# Editing a nanobody against translation initiation factor IF-1

The target is translation initiation factor IF-1 from Synechococcus sp.

Target sequence: MSKEDAIEMEGVVTESLPNAMFRVDLDNGFNVLAHISGKIRRNYIKILPGDRVKVELSPYDLNKGRITYRLKKK

Starting nanobody, numbered sequentially: QLQLVESGGGLVQAGGSLRLSCTASGSTINTGWFRQGPGKEREFVAVINVDNGATYYVDSVKGRFTISRDNAKNTLYLQMNSLKSEDTAVYYCAAQPSYSSPLEYWGKGTRVTVSS

Predicted complex (target, then binder):
Amino acid sequence: MSKEDAIEMEGVVTESLPNAMFRVDLDNGFNVLAHISGKIRRNYIKILPGDRVKVELSPYDLNKGRITYRLKKK
Amino acid sequence: QLQLVESGGGLVQAGGSLRLSCTASGSTINTGWFRQGPGKEREFVAVINVDNGATYYVDSVKGRFTISRDNAKNTLYLQMNSLKSEDTAVYYCAAQPSYSSPLEYWGKGTRVTVSS
Repeated sequence: MSKEDAIEMEGVVTESLPNAMFRVDLDNGFNVLAHISGKIRRNYIKILPGDRVKVELSPYDLNKGRITYRLKKK
Repeated sequence: QLQLVESGGGLVQAGGSLRLSCTASGSTINTGWFRQGPGKEREFVAVINVDNGATYYVDSVKGRFTISRDNAKNTLYLQMNSLKSEDTAVYYCAAQPSYSSPLEYWGKGTRVTVSS
């Protein structure tokens, strides 16, 4: 069992960065640096600025996250 | 070096309220509360970002707990209402000093006991 509960949030990708990294503005106001998950990579899902995404974070390191789903636009 | 000092713990009856405080000796960015119940692993409770006031709560405390900050006093608060026996734990304040760091500074904890 992890020492931490995983946090899942939704947000909008604001910037593509090298090495499959992205800036994401989460809906609650947190701003994170996110990498894509293995699921995103394995399924060849392209992440672009403007996309809505689901991001998983550790409550122990709230500046970093992992993009787990590309969601439909709102 | 950042120091965090919690206070406000105690014994309270179920259904009651308690407010915890955590004073920081220096600058912080994300600050929050974790708790460790008897025989359990430490778990996340709530966090607030000092710059924009963004908050996040674990589901089990939503609607009952409110995290807040007084930036002038470098003080983090946790208002705990409608307390339940499962809220019994040592509550820890945690903070990150910059956006490049994880939550790496921790207080010694303050004990909260909720009696039936």

All structures and binding outcomes here are a model's predictions, not measurements.

## Round 1

The edits are P102K and L103M. Binder Pro102 rests on target Asp61, while Leu103 lies against target Tyr60, their backbones hydrogen-bonded. By the model, the variant is more likely to bind and becomes the current lead.

Met103 keeps both Tyr60 contacts and also reaches target Leu62, perhaps through its flexibility, while Lys102 only grazes the target. Binder Asn30 and Gln96 gain hydrogen bonds to target Asn63 and Asp61 respectively, as Tyr99 and Ser101 lose theirs to Asn63. Either edit could drive the gain.

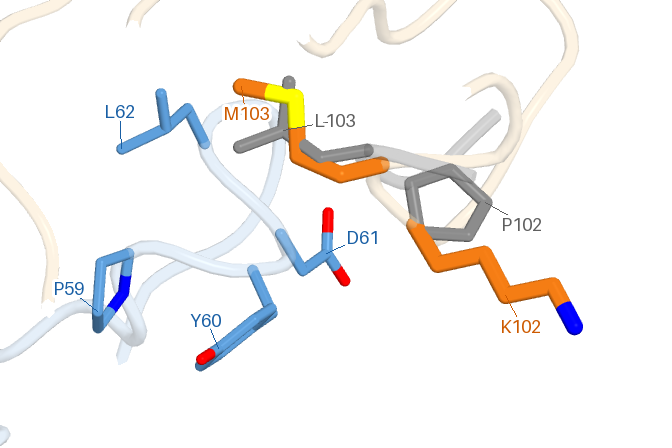
L103M and P102K beside target Tyr60, Asp61 and Leu62, with old side chains gray, new ones orange and target residues blue. Here and below, any dashes link polar atoms that lie close in one sampled model; the text goes by what most predictions agree on, which may be fewer bonds.

## Round 2

K102H and M103W replace the lysine grazing target Tyr60 and Asp61 and the methionine against Tyr60 and Leu62. Binding becomes far less likely in the model, so the current lead stays.

The variant cannot be placed reliably. Two rings may be too bulky for this stretch of loop.

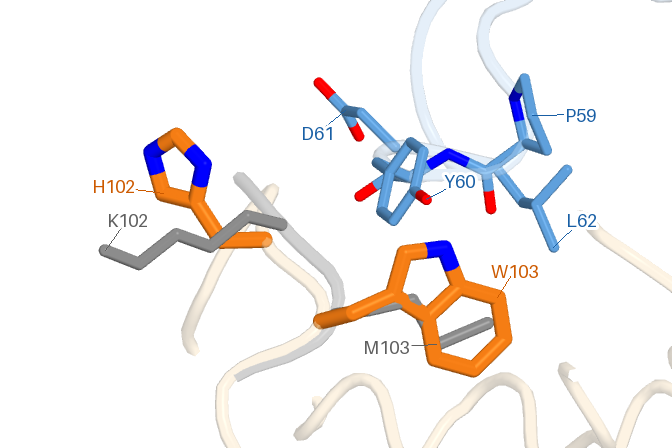
M103W and K102H overlaid on the earlier pose, near target Tyr60, Asp61 and Leu62.

## Round 3

N30H and S101G come next. Binder Asn30 touches target Leu62 and hydrogen-bonds to Asn63, while binder Ser101 skims Tyr60 and Asp61. The model finds this design more likely to bind, and both edits carry forward.

His30 gives up the hydrogen bond but contacts target Phe30 as well as Leu62, so its ring may cover this hydrophobic patch better. Gly101 makes little contact but could let the loop relax: binder Tyr99 regains its backbone bond to Asn63, and Lys102 replaces Gln96 in packing against Asp61.

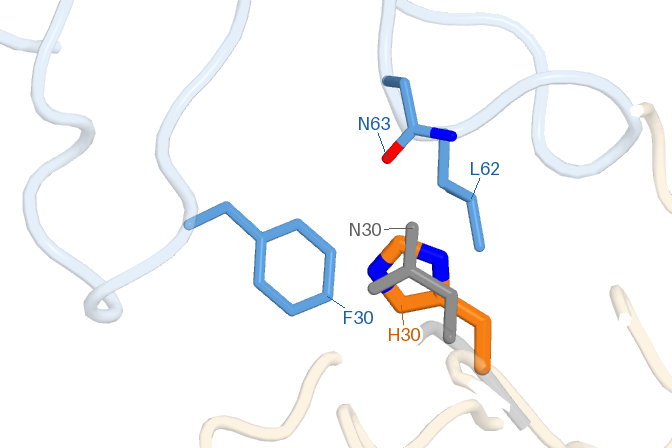
N30H beside target Phe30, Leu62 and Asn63.

## Round 4

H30E changes the histidine on target Phe30 and Leu62, and K102F the lysine on target Asp61. The result is much less likely to bind, by the model, and is dropped.

No dependable pose emerges. A negative charge beside hydrophobic residues and a phenyl ring beside an aspartate are both plausible mismatches.

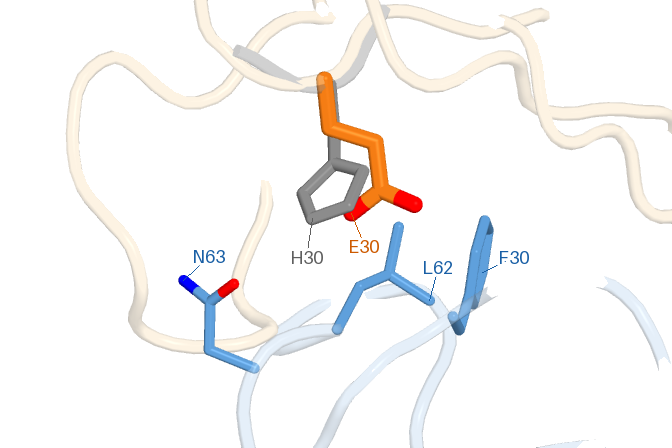
H30E overlaid on the earlier pose, near target Phe30, Leu62 and Asn63.

## Round 5

The edits are Y56I and Q96D. Binder Tyr56 lies on target strand residues Ile7 and Met9, and Gln96 lightly touches the target loop from Asp61 to Asn63. Predicted binding is far less likely, and neither edit stays.

Ile56 keeps both partners and adds target Phe30, and binder Gly101 gains a backbone bond to Leu62, but Asp96 has no stable contact. The cost may come from losing the aromatic ring or from placing a shorter, acidic side chain near target Asp61.

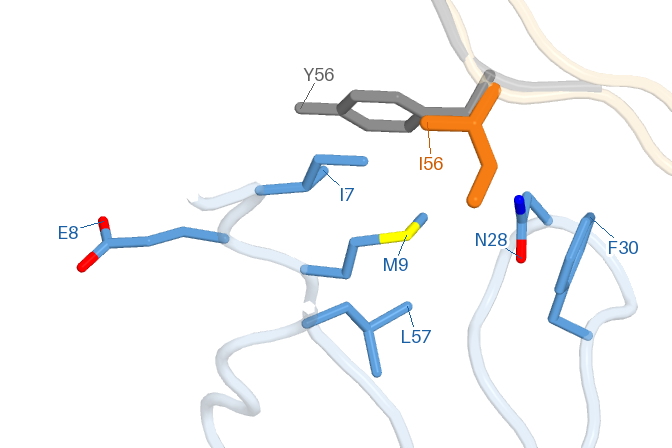
Y56I among target Ile7, Met9 and Phe30.

## Round 6

I29Q alters a residue that brushes target Asn63, and A54M one that sits against target Gly29 and Phe30. The model makes this pair much less likely to bind, leaving the current lead in place.

Gln29 remains peripheral, while Met54 leaves alanine's partners for target Asn28. This suggests that a long side chain does not fit where the methyl group sits.

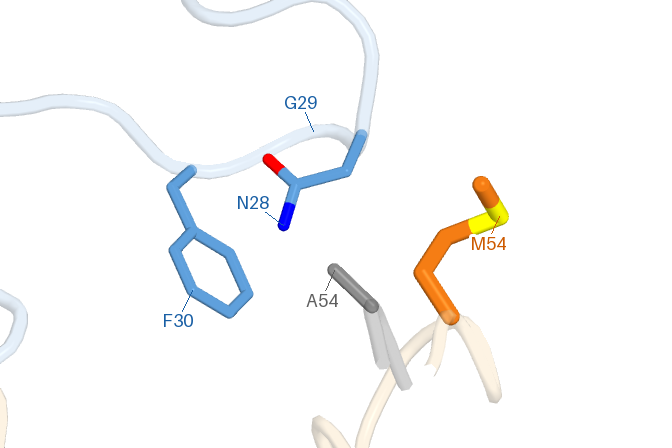
A54M beside target Asn28, Gly29 and Phe30.

## Round 7

I29L and E104D are conservative edits. Binder Ile29 just reaches target Asn63, and Glu104 has no lasting target contact. The variant is more likely to bind, by the model, and takes over as the current lead.

Leu29 still only brushes Asn63, and Asp104 has no stable partner. The contacts do not explain the gain.

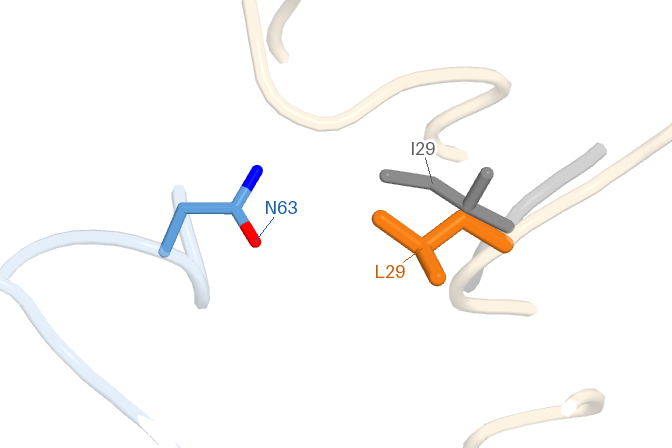
I29L near target Asn63.

## Round 8

H30N and K102P restore two starting residues, replacing the histidine on target Phe30 and Leu62 and the lysine on Asp61. The model rates binding far less likely, so both are discarded.

Asn30 retains only Leu62, and Pro102 hardly meets the target. Binder Asn49 also loses target Phe30, and Gln96 loses a hydrogen bond to the Leu62 backbone. Thinner coverage of Phe30 is a likely contributor, though proline may also constrain the loop.

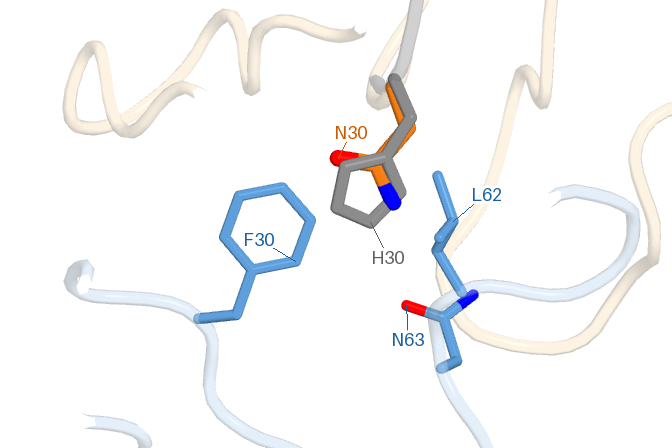
H30N beside target Phe30, Leu62 and Asn63.

## Round 9

V47Y and N49F enlarge two binder residues touching target Phe30, with Val47 also meeting Leu62. This design is far less likely to bind in the model, and the current lead holds.

Its placement is uncertain. Target Phe30 is already surrounded by binder side chains, so two added rings may crowd it.

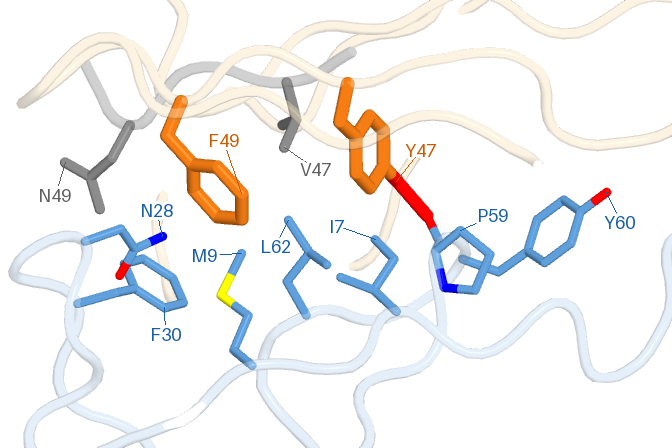
V47Y and N49F with target residues including Phe30 and Leu62.

## Round 10

The edits are N52E and A54N. Binder Asn52 hydrogen-bonds to the backbone of target Gly29, and Ala54 rests on Gly29 and Phe30. The model judges the variant less likely to bind, and it is set aside.

Glu52 loses the bond, possibly because a carboxylate cannot donate hydrogen bonds as an amide can. Asn54 bonds to Gly29 instead and contacts target Asn28 through Phe30, while binder His30 bonds to Asn63. These additions apparently do not compensate.

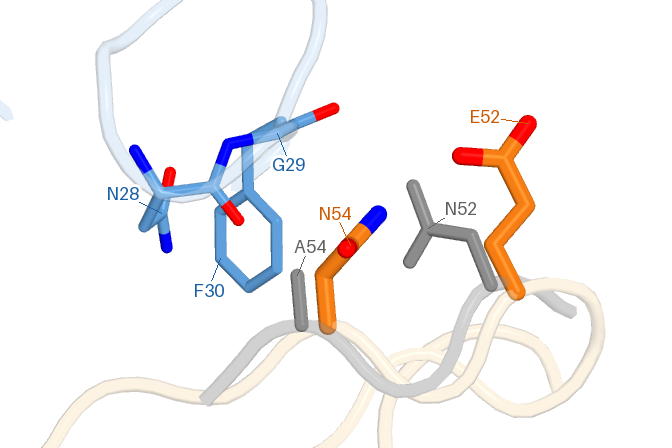
A54N and N52E beside target Asn28, Gly29 and Phe30.

## Round 11

N49D changes the asparagine on target Phe30, and M103F the methionine that packs against and backbone-bonds to target Tyr60. With these edits, modelled binding is much less likely. Neither is kept.

Asp49 still meets Phe30, and Phe103 keeps both Tyr60 contacts and adds Leu62, so contacts alone do not explain the drop. Burying a charge against Phe30, or fitting a rigid ring at binder position 103, may be costly.

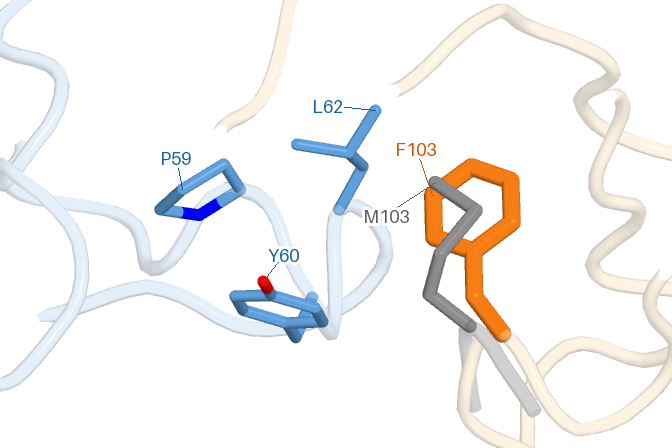
M103F beside target Pro59, Tyr60 and Leu62.

## Round 12

K102G removes the side chain on target Asp61, and M103L returns the residue on target Tyr60 to leucine. The pair is far less likely to bind, by the model, and the current lead remains.

Gly102 makes only faint contact, Leu103 preserves both Tyr60 interactions, and binder His30 gains a hydrogen bond to Asn63. Either the lost positive charge near Asp61 or leucine's branched shape could matter.

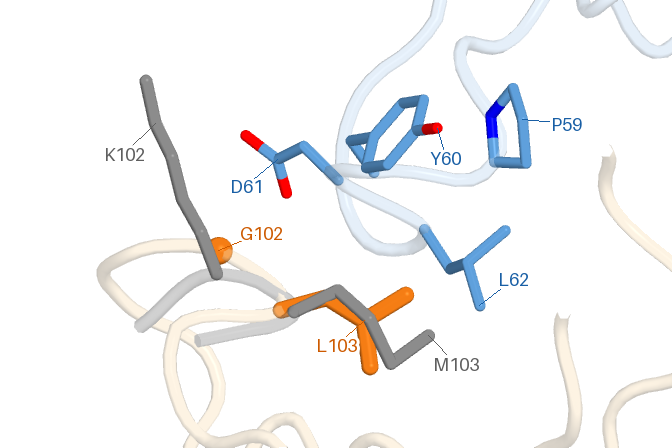
M103L and K102G beside target Tyr60, Asp61 and Leu62.

## Round 13

A54G and K102G strip the side chains touching target Gly29 and Phe30, and target Asp61, respectively. The model finds binding about as likely as before, and the current lead is retained.

Both glycines merely skim the target. Unless the edits offset each other, neither side chain is essential, which points toward M103L as the larger problem in round 12.

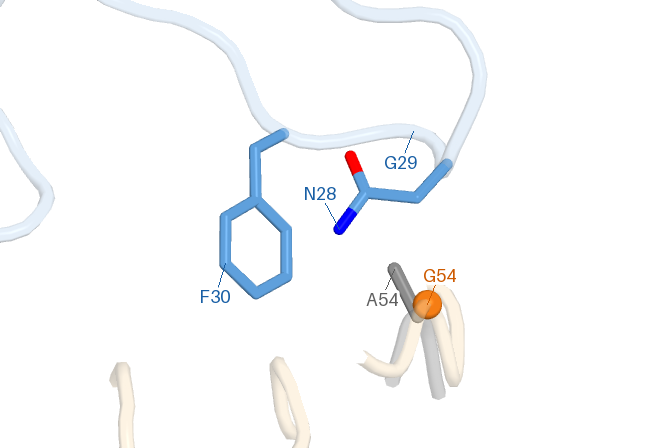
A54G beside target Asn28, Gly29 and Phe30.

## Round 14

H30L and A54Y alter two neighbours of target Phe30: His30, which also touches Leu62, and Ala54, which also touches Gly29. The variant comes out far less likely to bind in the model and is dropped.

There is no trustworthy pose. Tyrosine may be too large for binder position 54, though losing His30 could also contribute.

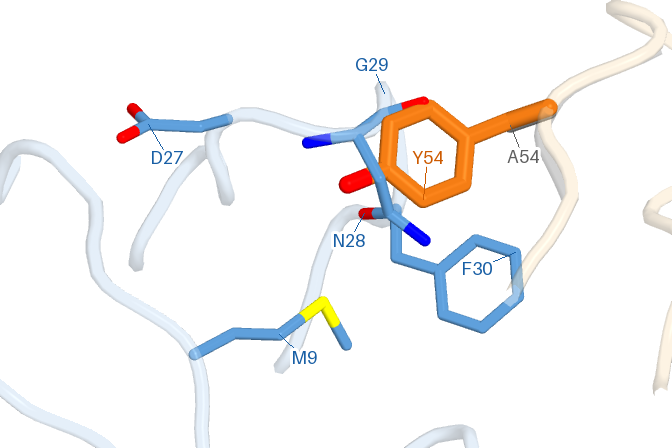
A54Y overlaid on the earlier pose, near target Asn28, Gly29 and Phe30.

## Round 15

A54L replaces the alanine on target Gly29 and Phe30, and G101R the glycine grazing target Asp61 and Asn63. By the model, binding is much less likely, so the current lead stands.

Leu54 contacts target Asn28 through Phe30, but binder Asn52 and Thr55 lose their hydrogen bonds to that stretch, and Val47 loses Phe30. Leucine seems to wedge the surfaces apart. Arg101 scarcely reaches Asp61, and its own effect is unresolved.

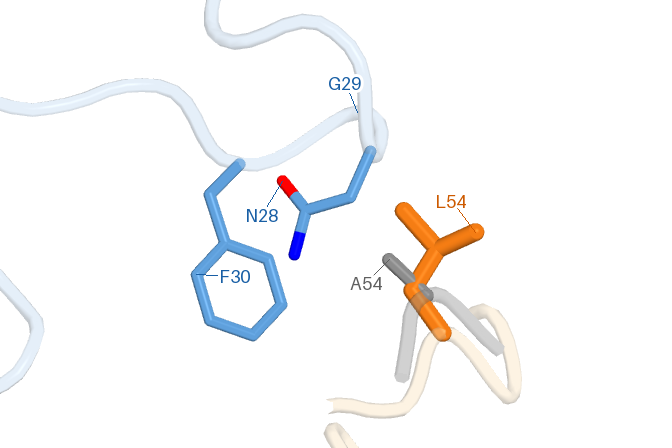
A54L beside target Asn28, Gly29 and Phe30.

## Round 16

The edits are L29H and Y56F. Binder Leu29 brushes target Asn63, and Tyr56 covers target Ile7 and Met9. The modelled likelihood of binding is essentially unchanged, and the edits are not adopted.

His29 adds a hydrogen bond to Asn63 without evident benefit. Phe56 keeps both partners, suggesting that the tyrosine hydroxyl is dispensable.

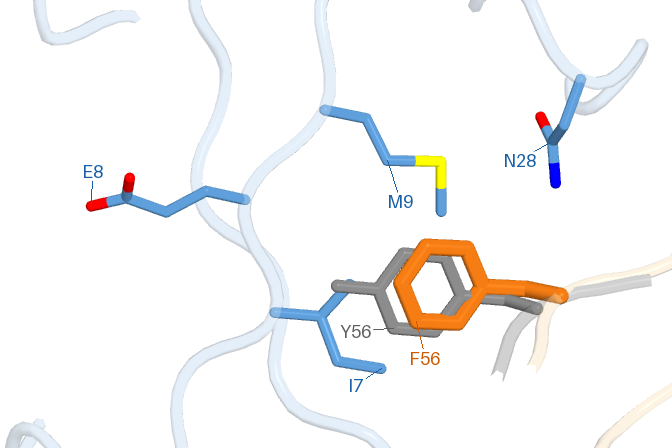
Y56F beside target Ile7 and Met9.

## The resulting design

The best design comes from round 7 and carries I29L, N30H, S101G, P102K, L103M and E104D. By the model, it is far more likely to bind than the start, with moderate confidence in its interface.

Final sequence: QLQLVESGGGLVQAGGSLRLSCTASGSTLHTGWFRQGPGKEREFVAVINVDNGATYYVDSVKGRFTISRDNAKNTLYLQMNSLKSEDTAVYYCAAQPSYSGKMDYWGKGTRVTVSS

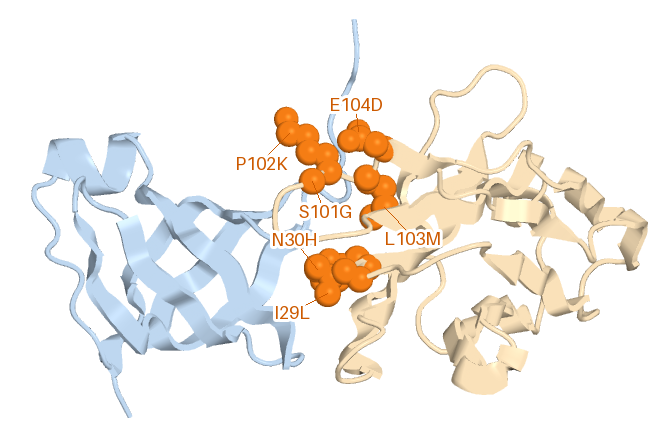
The final complex, with the target pale blue, the binder pale orange and side chains changed from the start as orange spheres.

## What this target wants

The predictions favor covering target Phe30 and Leu62 with modestly sized, uncharged side chains, here binder His30, Val47 and Asn49. Nearby, they favor alanine or glycine at binder position 54, probably leaving room for Asn52 and Thr55 to hydrogen-bond to target Gly29 and Asn28. An aromatic ring at binder position 56 appears to suit target Ile7 and Met9.

Around target Pro59 and Tyr60, binder Phe34, Phe44 and Trp106 supply aromatic packing, though no edit tests them. Flexible Met103 is the favored partner for Tyr60. Binder Gln96 hydrogen-bonds to target Asp61 and Leu62, and Ser98 and Tyr99 to Asn63, while Lys102 appears replaceable by glycine.

Because all edits come in pairs, individual causes remain inferences. With that caution, the predictions favor avoiding acids at binder positions 30, 49 and 96, large rings at 47, 49 and 103, and anything bigger than alanine at 54.